# Fitting a helical minibinder to a Lentzea DUF1203 protein

A tyrosine on a strand of the target, a DUF1203 domain-containing protein from Lentzea, marks one edge of this site. Beyond it lie prolines, an arginine and several acidic side chains. The binder was a 72-residue helical miniprotein. All structures and effects described here were computed from models of the interface, and none was measured.

Target sequence: MRIHTVSPSDSFSDPGREYRASEPGVPLRCCLRKSLEAEPVWLFRYSPSSGKGPYAEVGPVFTHVDCPEAPSLDRLPVELLNNPRILRSYNAAGQIVDGEVAEPGSFDRAIAGLLNNPAIESVQVRSVSHGCFFFAVTRA

Starting binder: GREELIEEAKERLERELGRELSEIEYDYAKAMVIAKIKGYSPEEIEEIYEYVRVYAEKKGKMDFYYAILKLN

Co-folded model of the target and the binder:
């Protein structure tokens, strides 16, 4: 699998971006770890689907204000997967193909199962309570 | 408490730099002080130093990075 993150530079596309000294434990989409208290972060609007039709969603994400380049990860970020998360699957046309809630300990199996369907181009991992985007997963 | 330690760090940094800290610089100093108080691992503290370095390089403020290293 290949994991896709949000760059701090993506914040420049949102004129409404906000600076914050972070509360502790905020999921940062640039490095896929939880923030330490007071770390400088951007809060901004982001769309992982790049505006592909009516199923594209725009929502809040946090990143560091500057972060070392975050390479594609080939291992799921355990720090963000200690809670149930939404797995939302998209095809190449940007349409939702499937959606499920996965539990801690089942994410590798659940995501691999979704990606075995060749119609699924990407799986978005999102918070349950607010649907906030964390990261996307594609086939390696 | 920790507010006093944060203010001491701010004063030491401003003395070293000969200028006032920006909002972001103050918050990095605050993050470092809190990390030490909470006993974060050396790896977690080094991550904060690395984020400070990347920020300082991009903003032409490497004086701040070197000053924050001296707080140890």
């Amino acid at each position: 699998m290949r994991i896709h993150t949000v760059s701090p530079s993506d914040s420049f596309s949102d004129p409404g971006r906000e600076y914050r000294a972070s509360e502790p434990g905020v999921p940062l989409r640039c490095c896929l770890r939880k923030s330490l208290e007071a770390e400088p972060v951007w809060l901004f609007r982001y769309s992982p689907s790049s505006g592909k039709g009516p199923y594209a969603e725009v929502g809040p994400v946090f990143t560091h204000v500057d972060c070392p380049e975050a390479p594609s990860l080939d291992r799921l970020p355990v720090e963000l997967l200690n809670n149930p998360r939404i797995l939302r699957s998209y095809n190449a046309a940007g349409q939702i193909v499937d959606g499920e809630v996965a539990e801690p300990g089942s994410f590798d199996r659940a995501i691999a199962g979704l990606l075995n369907n060749p119609a699924i181009e990407s799986v978005q991992v999102r918070s349950v309570s607010h649907g906030c985007f964390f990261f996307a997963v594609t086939r390696a | 408490g920790r507010e006093e330690l944060i203010e001491e760090a701010k004063e030491r940094l401003e003395r070293e730099l000969g200028r006032e800290l920006s909002e972001i610089e103050y918050d990095y100093a605050k993050a470092m002080v809190i990390a030490k108080i909470k006993g974060y691992s050396p790896e977690e503290i080094e991550e904060i130093y690395e984020y400070v370095r990347v920020y300082a390089e991009k903003k032409g403020k490497m004086d701040f990075y070197y000053a924050i290293l001296k707080l140890n």

The binder's second helix lay along the target's Tyr19, Ala21 and Ala38 to Pro40, while its third faced Arg33, Leu36 and the stretch from His64 to Pro68. Each candidate was made from, and compared with, the working design, meaning the best so far.

## The second helix and the loop after it

Changing the binder's isoleucine 24 to tryptophan was predicted to diminish binding sharply. Ile24 had rested against the target's Tyr19 and Pro40, and the candidate gave no reliable complex. The indole was probably too bulky for that space.

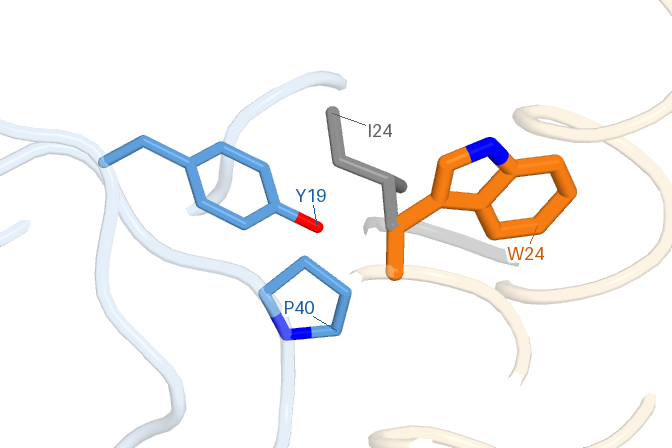
Isoleucine 24 to tryptophan near Tyr19 and Pro40, with the old side chain gray, the new one orange and target residues blue. Each close-up shows one of several predicted models, with close polar atoms joined by dashes; the text follows the consensus of the predictions, so the two can differ.

Tyrosine 40 to valine, in the binder's loop, was predicted to boost binding greatly and became the working design. The tyrosine had leaned on target Leu36, which valine only grazed. Elsewhere, binder Val54 reached target Asp66, and binder Tyr51 lost its hydrogen bond to target Arg33. These contacts do not readily explain the gain, though a smaller residue may have let the helices settle differently.

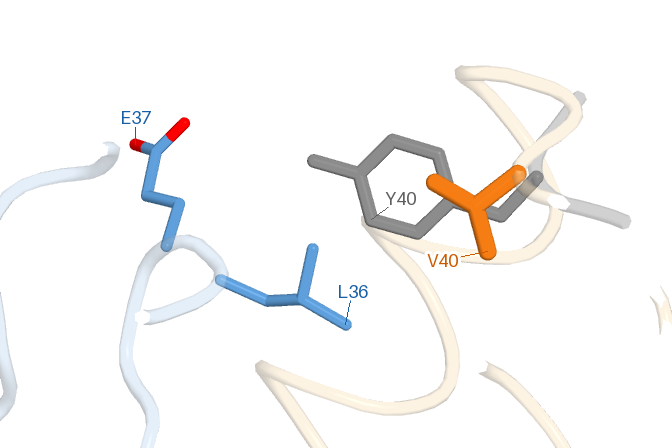
Tyrosine 40 to valine, beside target Leu36 and Glu37.

## Contacts along both helices

A candidate combining aspartate 27 to proline with glutamate 44 to serine was predicted to bind far more weakly, and had no dependable pose. Asp27 had hydrogen-bonded to target Tyr19 and sat against Ala21, while Glu44 had only brushed Leu36. Proline disrupts helices, but the two effects could not be separated.

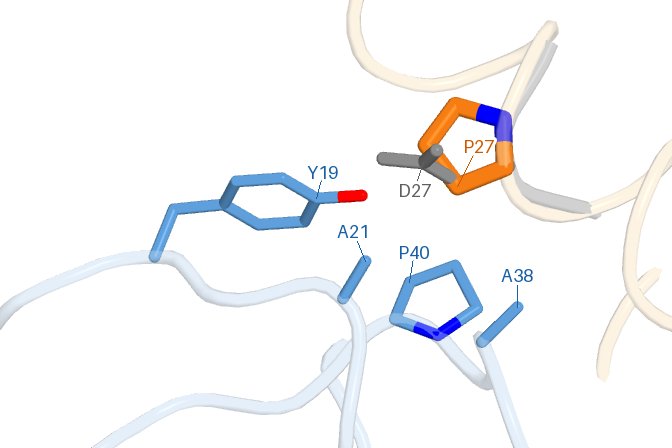
Aspartate 27 to proline, overlaid on the earlier pose with target Tyr19, Ala21, Ala38 and Pro40.

Aspartate 27 to alanine with tyrosine 55 to proline was also predicted to be strongly deleterious. Alanine could not hydrogen-bond to target Tyr19, and proline entered the third helix where Tyr55 had skimmed target Val65 and Asp66. Either might explain why no convincing complex emerged.

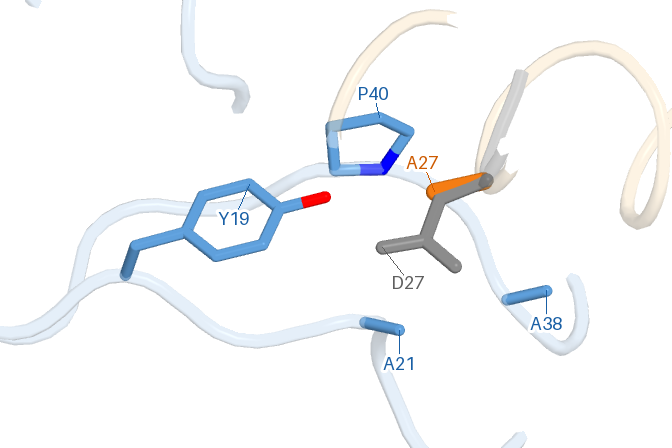
Aspartate 27 to alanine, overlaid on the earlier pose with target Tyr19 and Ala21.

Glutamate 44 to glycine alone was predicted to diminish binding severely, leaving the placement uncertain. Losing a faint contact with target Leu36 hardly accounts for that. Glycine may have loosened the helix, or the acid may have mattered near target Arg33.

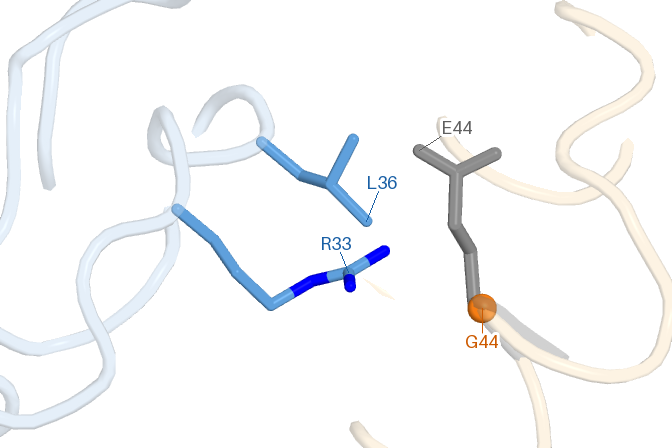
Glutamate 44 to glycine, overlaid on the earlier pose with target Arg33 and Leu36.

With lysine 58 to tyrosine, the binder was predicted to bind more weakly. Lys58 had formed a salt bridge with target Asp66. The ring still touched that residue, but apparently could not make up for the lost charge pairing.

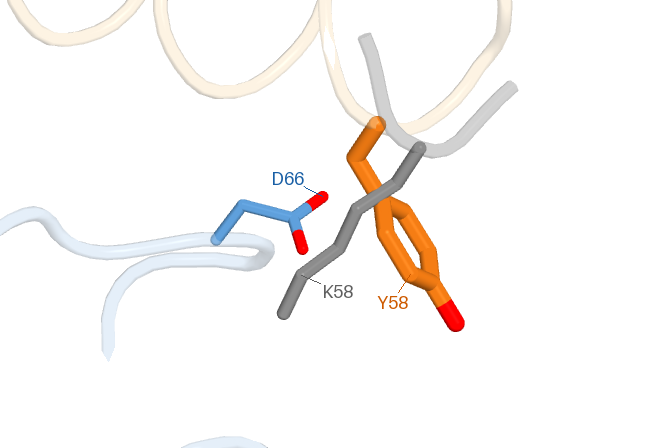
Lysine 58 to tyrosine, next to target Asp66.

Aspartate 27 to glutamate was predicted to be highly deleterious, and no credible pose was found. The charge was unchanged and the side chain just one carbon longer, suggesting that the hydrogen bond to target Tyr19 and the fit against Ala21 depended on aspartate's exact reach.

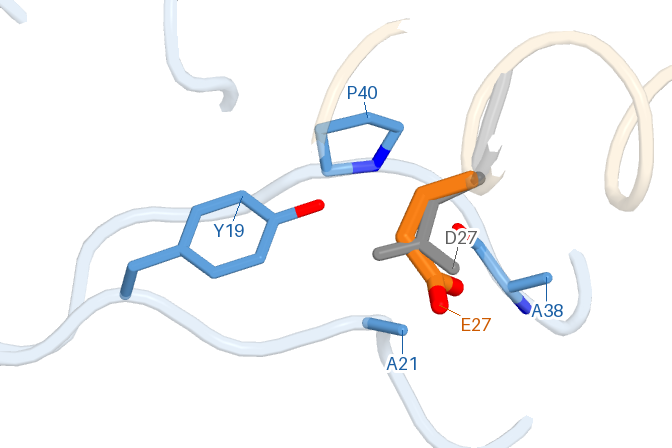
Aspartate 27 to glutamate, overlaid on the earlier pose with target Tyr19 and Ala21.

## The third helix, from target Arg33 to Glu69

Tyrosine 51 to aspartate was predicted to diminish binding greatly. The ring had covered target His64, Cys67 and Pro68, and without it the binder had no settled position. Aspartate probably fell short of that surface while bringing negative charge into an acidic neighborhood.

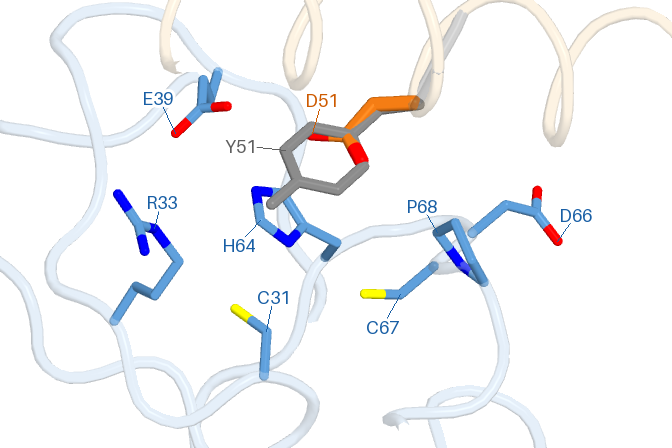
Tyrosine 51 to aspartate, overlaid on the earlier pose with target Glu39, His64, Cys67 and Pro68.

Glutamate 43 to tyrosine plus glutamate 44 to tyrosine gave a candidate predicted to bind much more weakly, without a trustworthy pose. Glu43 had made no lasting target contact and Glu44 only a marginal one with Leu36, so the contacts offered little explanation.

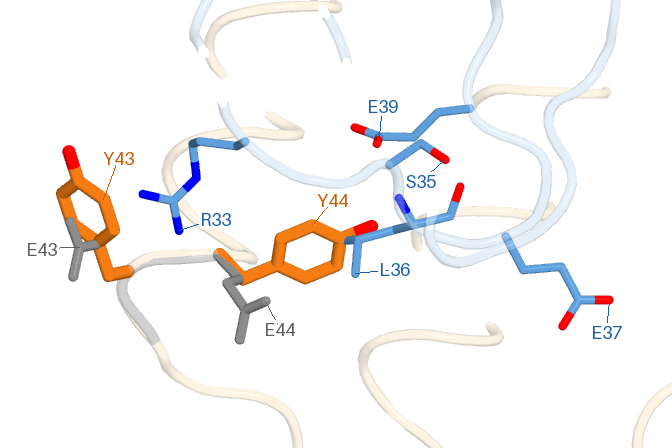
Glutamates 43 and 44 to tyrosine, overlaid on the earlier pose with target Arg33, Leu36 and Glu37.

Glutamate 47 to phenylalanine with glutamate 50 to arginine was predicted to be beneficial, and both edits were carried forward. Phe47 gave up a salt bridge with target Arg33 but lay against both Arg33 and Glu69. Position 50 went from touching target Pro68 to forming a salt bridge with Glu69. The binder's Ile24, Glu44 and Tyr51 also gained packing against target Val65, Leu36 and Glu69, respectively. Removing two acids near an acidic loop plausibly helped, though neither edit could be credited alone.

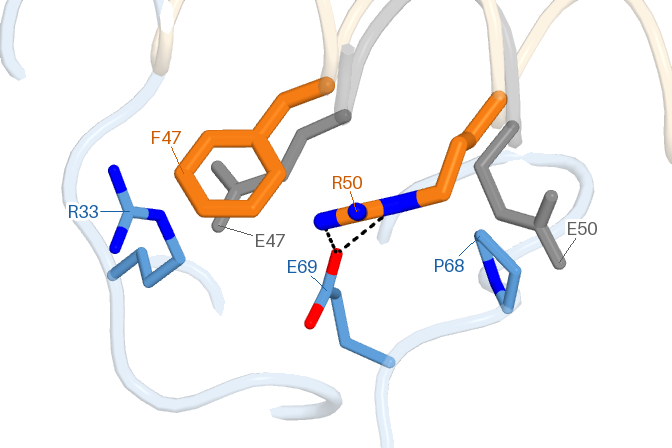
Glutamate 47 to phenylalanine and glutamate 50 to arginine, with target Arg33, Pro68 and Glu69.

Arginine 50 to phenylalanine was predicted to diminish binding heavily. It removed the salt bridge to target Glu69 and yielded no reliable complex. A rigid, nonpolar ring may have suited this charged edge poorly.

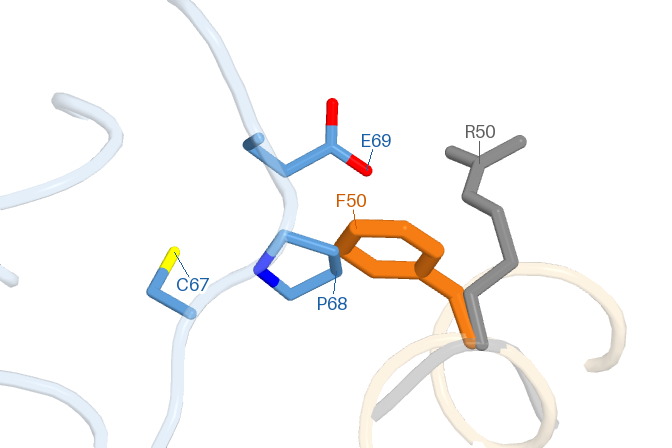
Arginine 50 to phenylalanine, overlaid on the earlier pose with target Cys67, Pro68 and Glu69.

## The strand face and the acidic loop

Aspartate 27 to arginine was predicted to be very deleterious, with the binder's position unresolved. A long cation replaced the short hydrogen-bond acceptor beside target Tyr19 and Ala21. Like the glutamate result, this pointed to a tight geometric requirement.

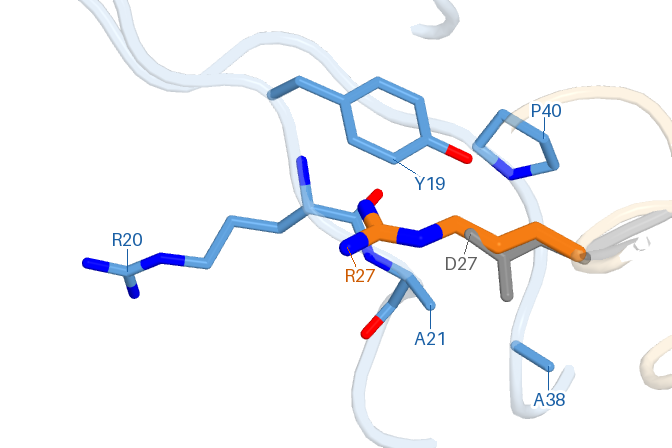
Aspartate 27 to arginine, overlaid on the earlier pose with target Tyr19, Arg20 and Ala21.

The isoleucine 24 to lysine candidate was predicted to bind far more weakly and did not dock convincingly. Ile24 had by then nestled among target Tyr19, Pro40 and Val65, a largely nonpolar patch where burying a charge would likely be costly.

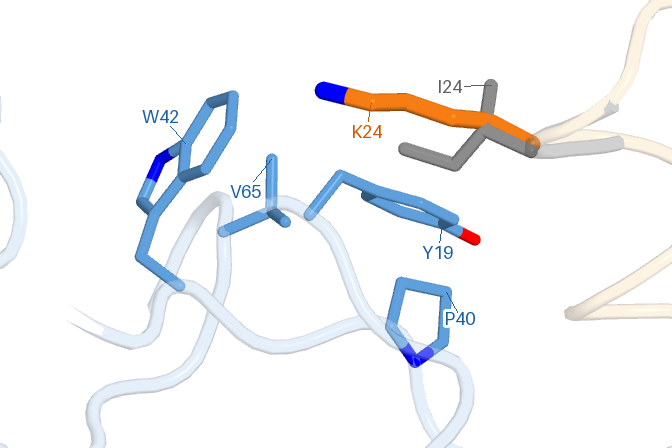
Isoleucine 24 to lysine, overlaid on the earlier pose with target Tyr19, Pro40 and Val65.

Together, tyrosine 51 to glutamate and lysine 58 to glutamate were predicted to diminish binding drastically, and no firm pose remained. Tyr51 had touched target Glu39, His64, Pro68 and Glu69, and Lys58 had paired with Asp66. Both new acids would have faced target acids, so repulsion was a likely cause, with each edit's share unknown.

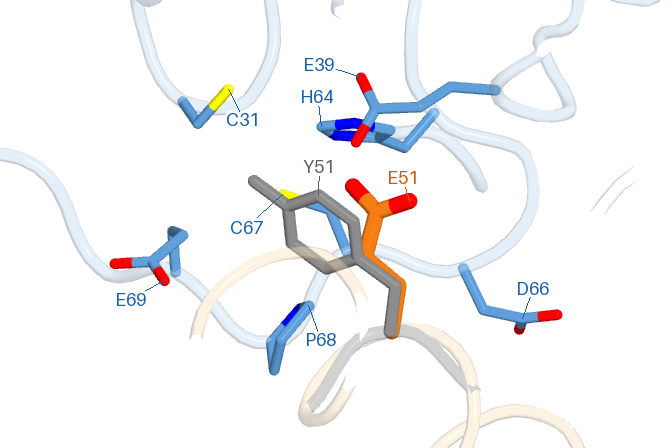
Tyrosine 51 to glutamate, overlaid on the earlier pose with target Glu39, His64, Asp66 and Glu69.

For alanine 31 to aspartate, the prediction was strongly deleterious, with no clear bound arrangement. The alanine's methyl group had fitted against target Ala38 and Glu39, where a larger, negative side chain probably met both crowding and repulsion.

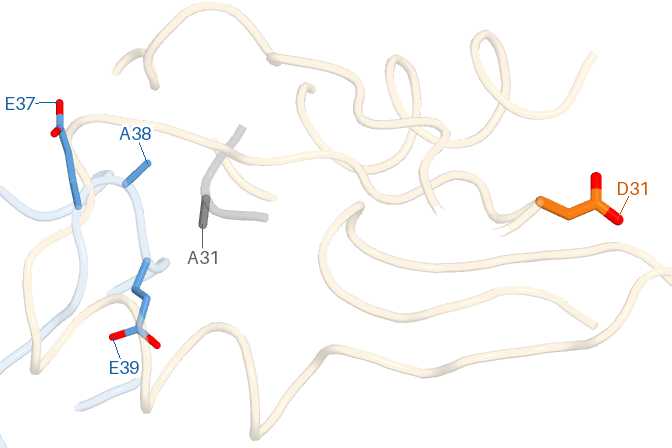
Alanine 31 to aspartate, overlaid on the earlier pose with target Glu37, Ala38 and Glu39.

Pairing phenylalanine 47 to tyrosine with tyrosine 51 to phenylalanine was predicted to diminish binding. Tyr47 kept the contacts with target Arg33 and Glu69. Phe51 stayed on His64 and Pro68 and added Cys67, but lost Glu39 and Glu69. That hinted that a polar tip at position 51 was useful, although the edit at 47 may have contributed.

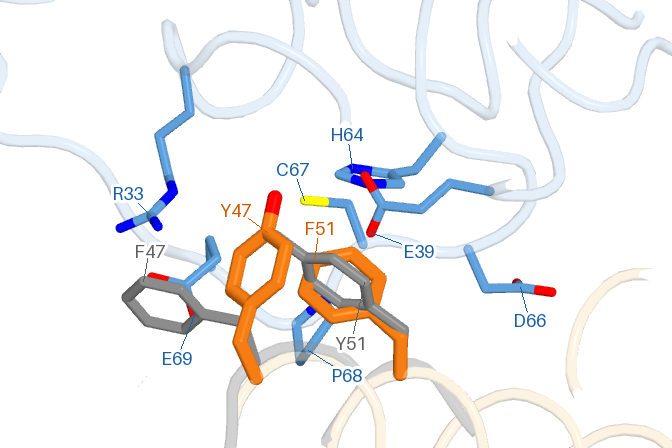
Phenylalanine 47 to tyrosine and tyrosine 51 to phenylalanine, with target Arg33, Glu39, His64, Pro68 and Glu69.

Tyrosine 51 to arginine was predicted to boost binding and was kept. Where tyrosine had simply touched target Glu39 and Glu69, arginine formed salt bridges with both. It also hydrogen-bonded to His64 and lay against His64, Asp66 and Pro68. Binder Tyr28 gained a hydrogen bond to target Asp66, while binder Arg50 lost its bridge to Glu69. Arginine seemed to supply both the reach of the ring and a charge that complemented the site.

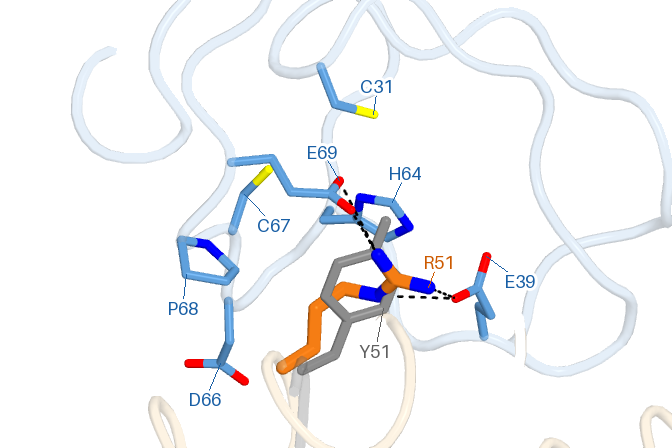
Tyrosine 51 to arginine, among target Glu39, His64, Asp66, Pro68 and Glu69.

## The whole interface

The best design overall carried tyrosine 40 to valine, glutamate 47 to phenylalanine, glutamate 50 to arginine and tyrosine 51 to arginine. It was predicted to bind far more tightly than the starting binder, with a confidently modelled interface.

Final binder: GREELIEEAKERLERELGRELSEIEYDYAKAMVIAKIKGVSPEEIEFIYRRVRVYAEKKGKMDFYYAILKLN

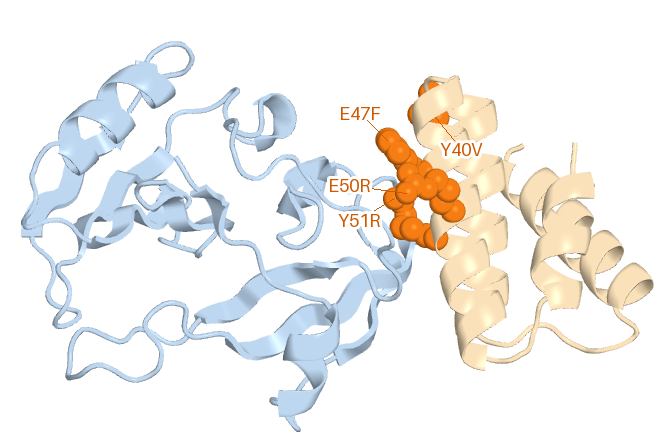
The final complex, with the target pale blue, the binder pale orange and side chains that differ from the start as orange spheres.

On the binder's second helix, the predictions favored a close fit: a medium-sized hydrophobic Ile24 against target Tyr19, Pro40 and Val65, a short Asp27 hydrogen-bonded to Tyr19, and a small Ala31 over Ala38 and Glu39. Binder Arg2 and Lys38 paired with target Glu37 but were never varied. In the binder's loop, valine was preferred to tyrosine at position 40.

On the third helix, the predictions favored positive charge facing the target's acids, with Arg51 between Glu39 and Glu69 and Lys58 beside Asp66. Phe47 and Arg50 were favored as a pair. Glu44 looked worth keeping, since it ended in a salt bridge with target Arg33 and every candidate replacing it fared badly. The models argued against bulk or charge at binder position 24, longer side chains at 27, acids at 31 or 51, aromatic replacements at 50 or 58, and probably proline or glycine within these helices.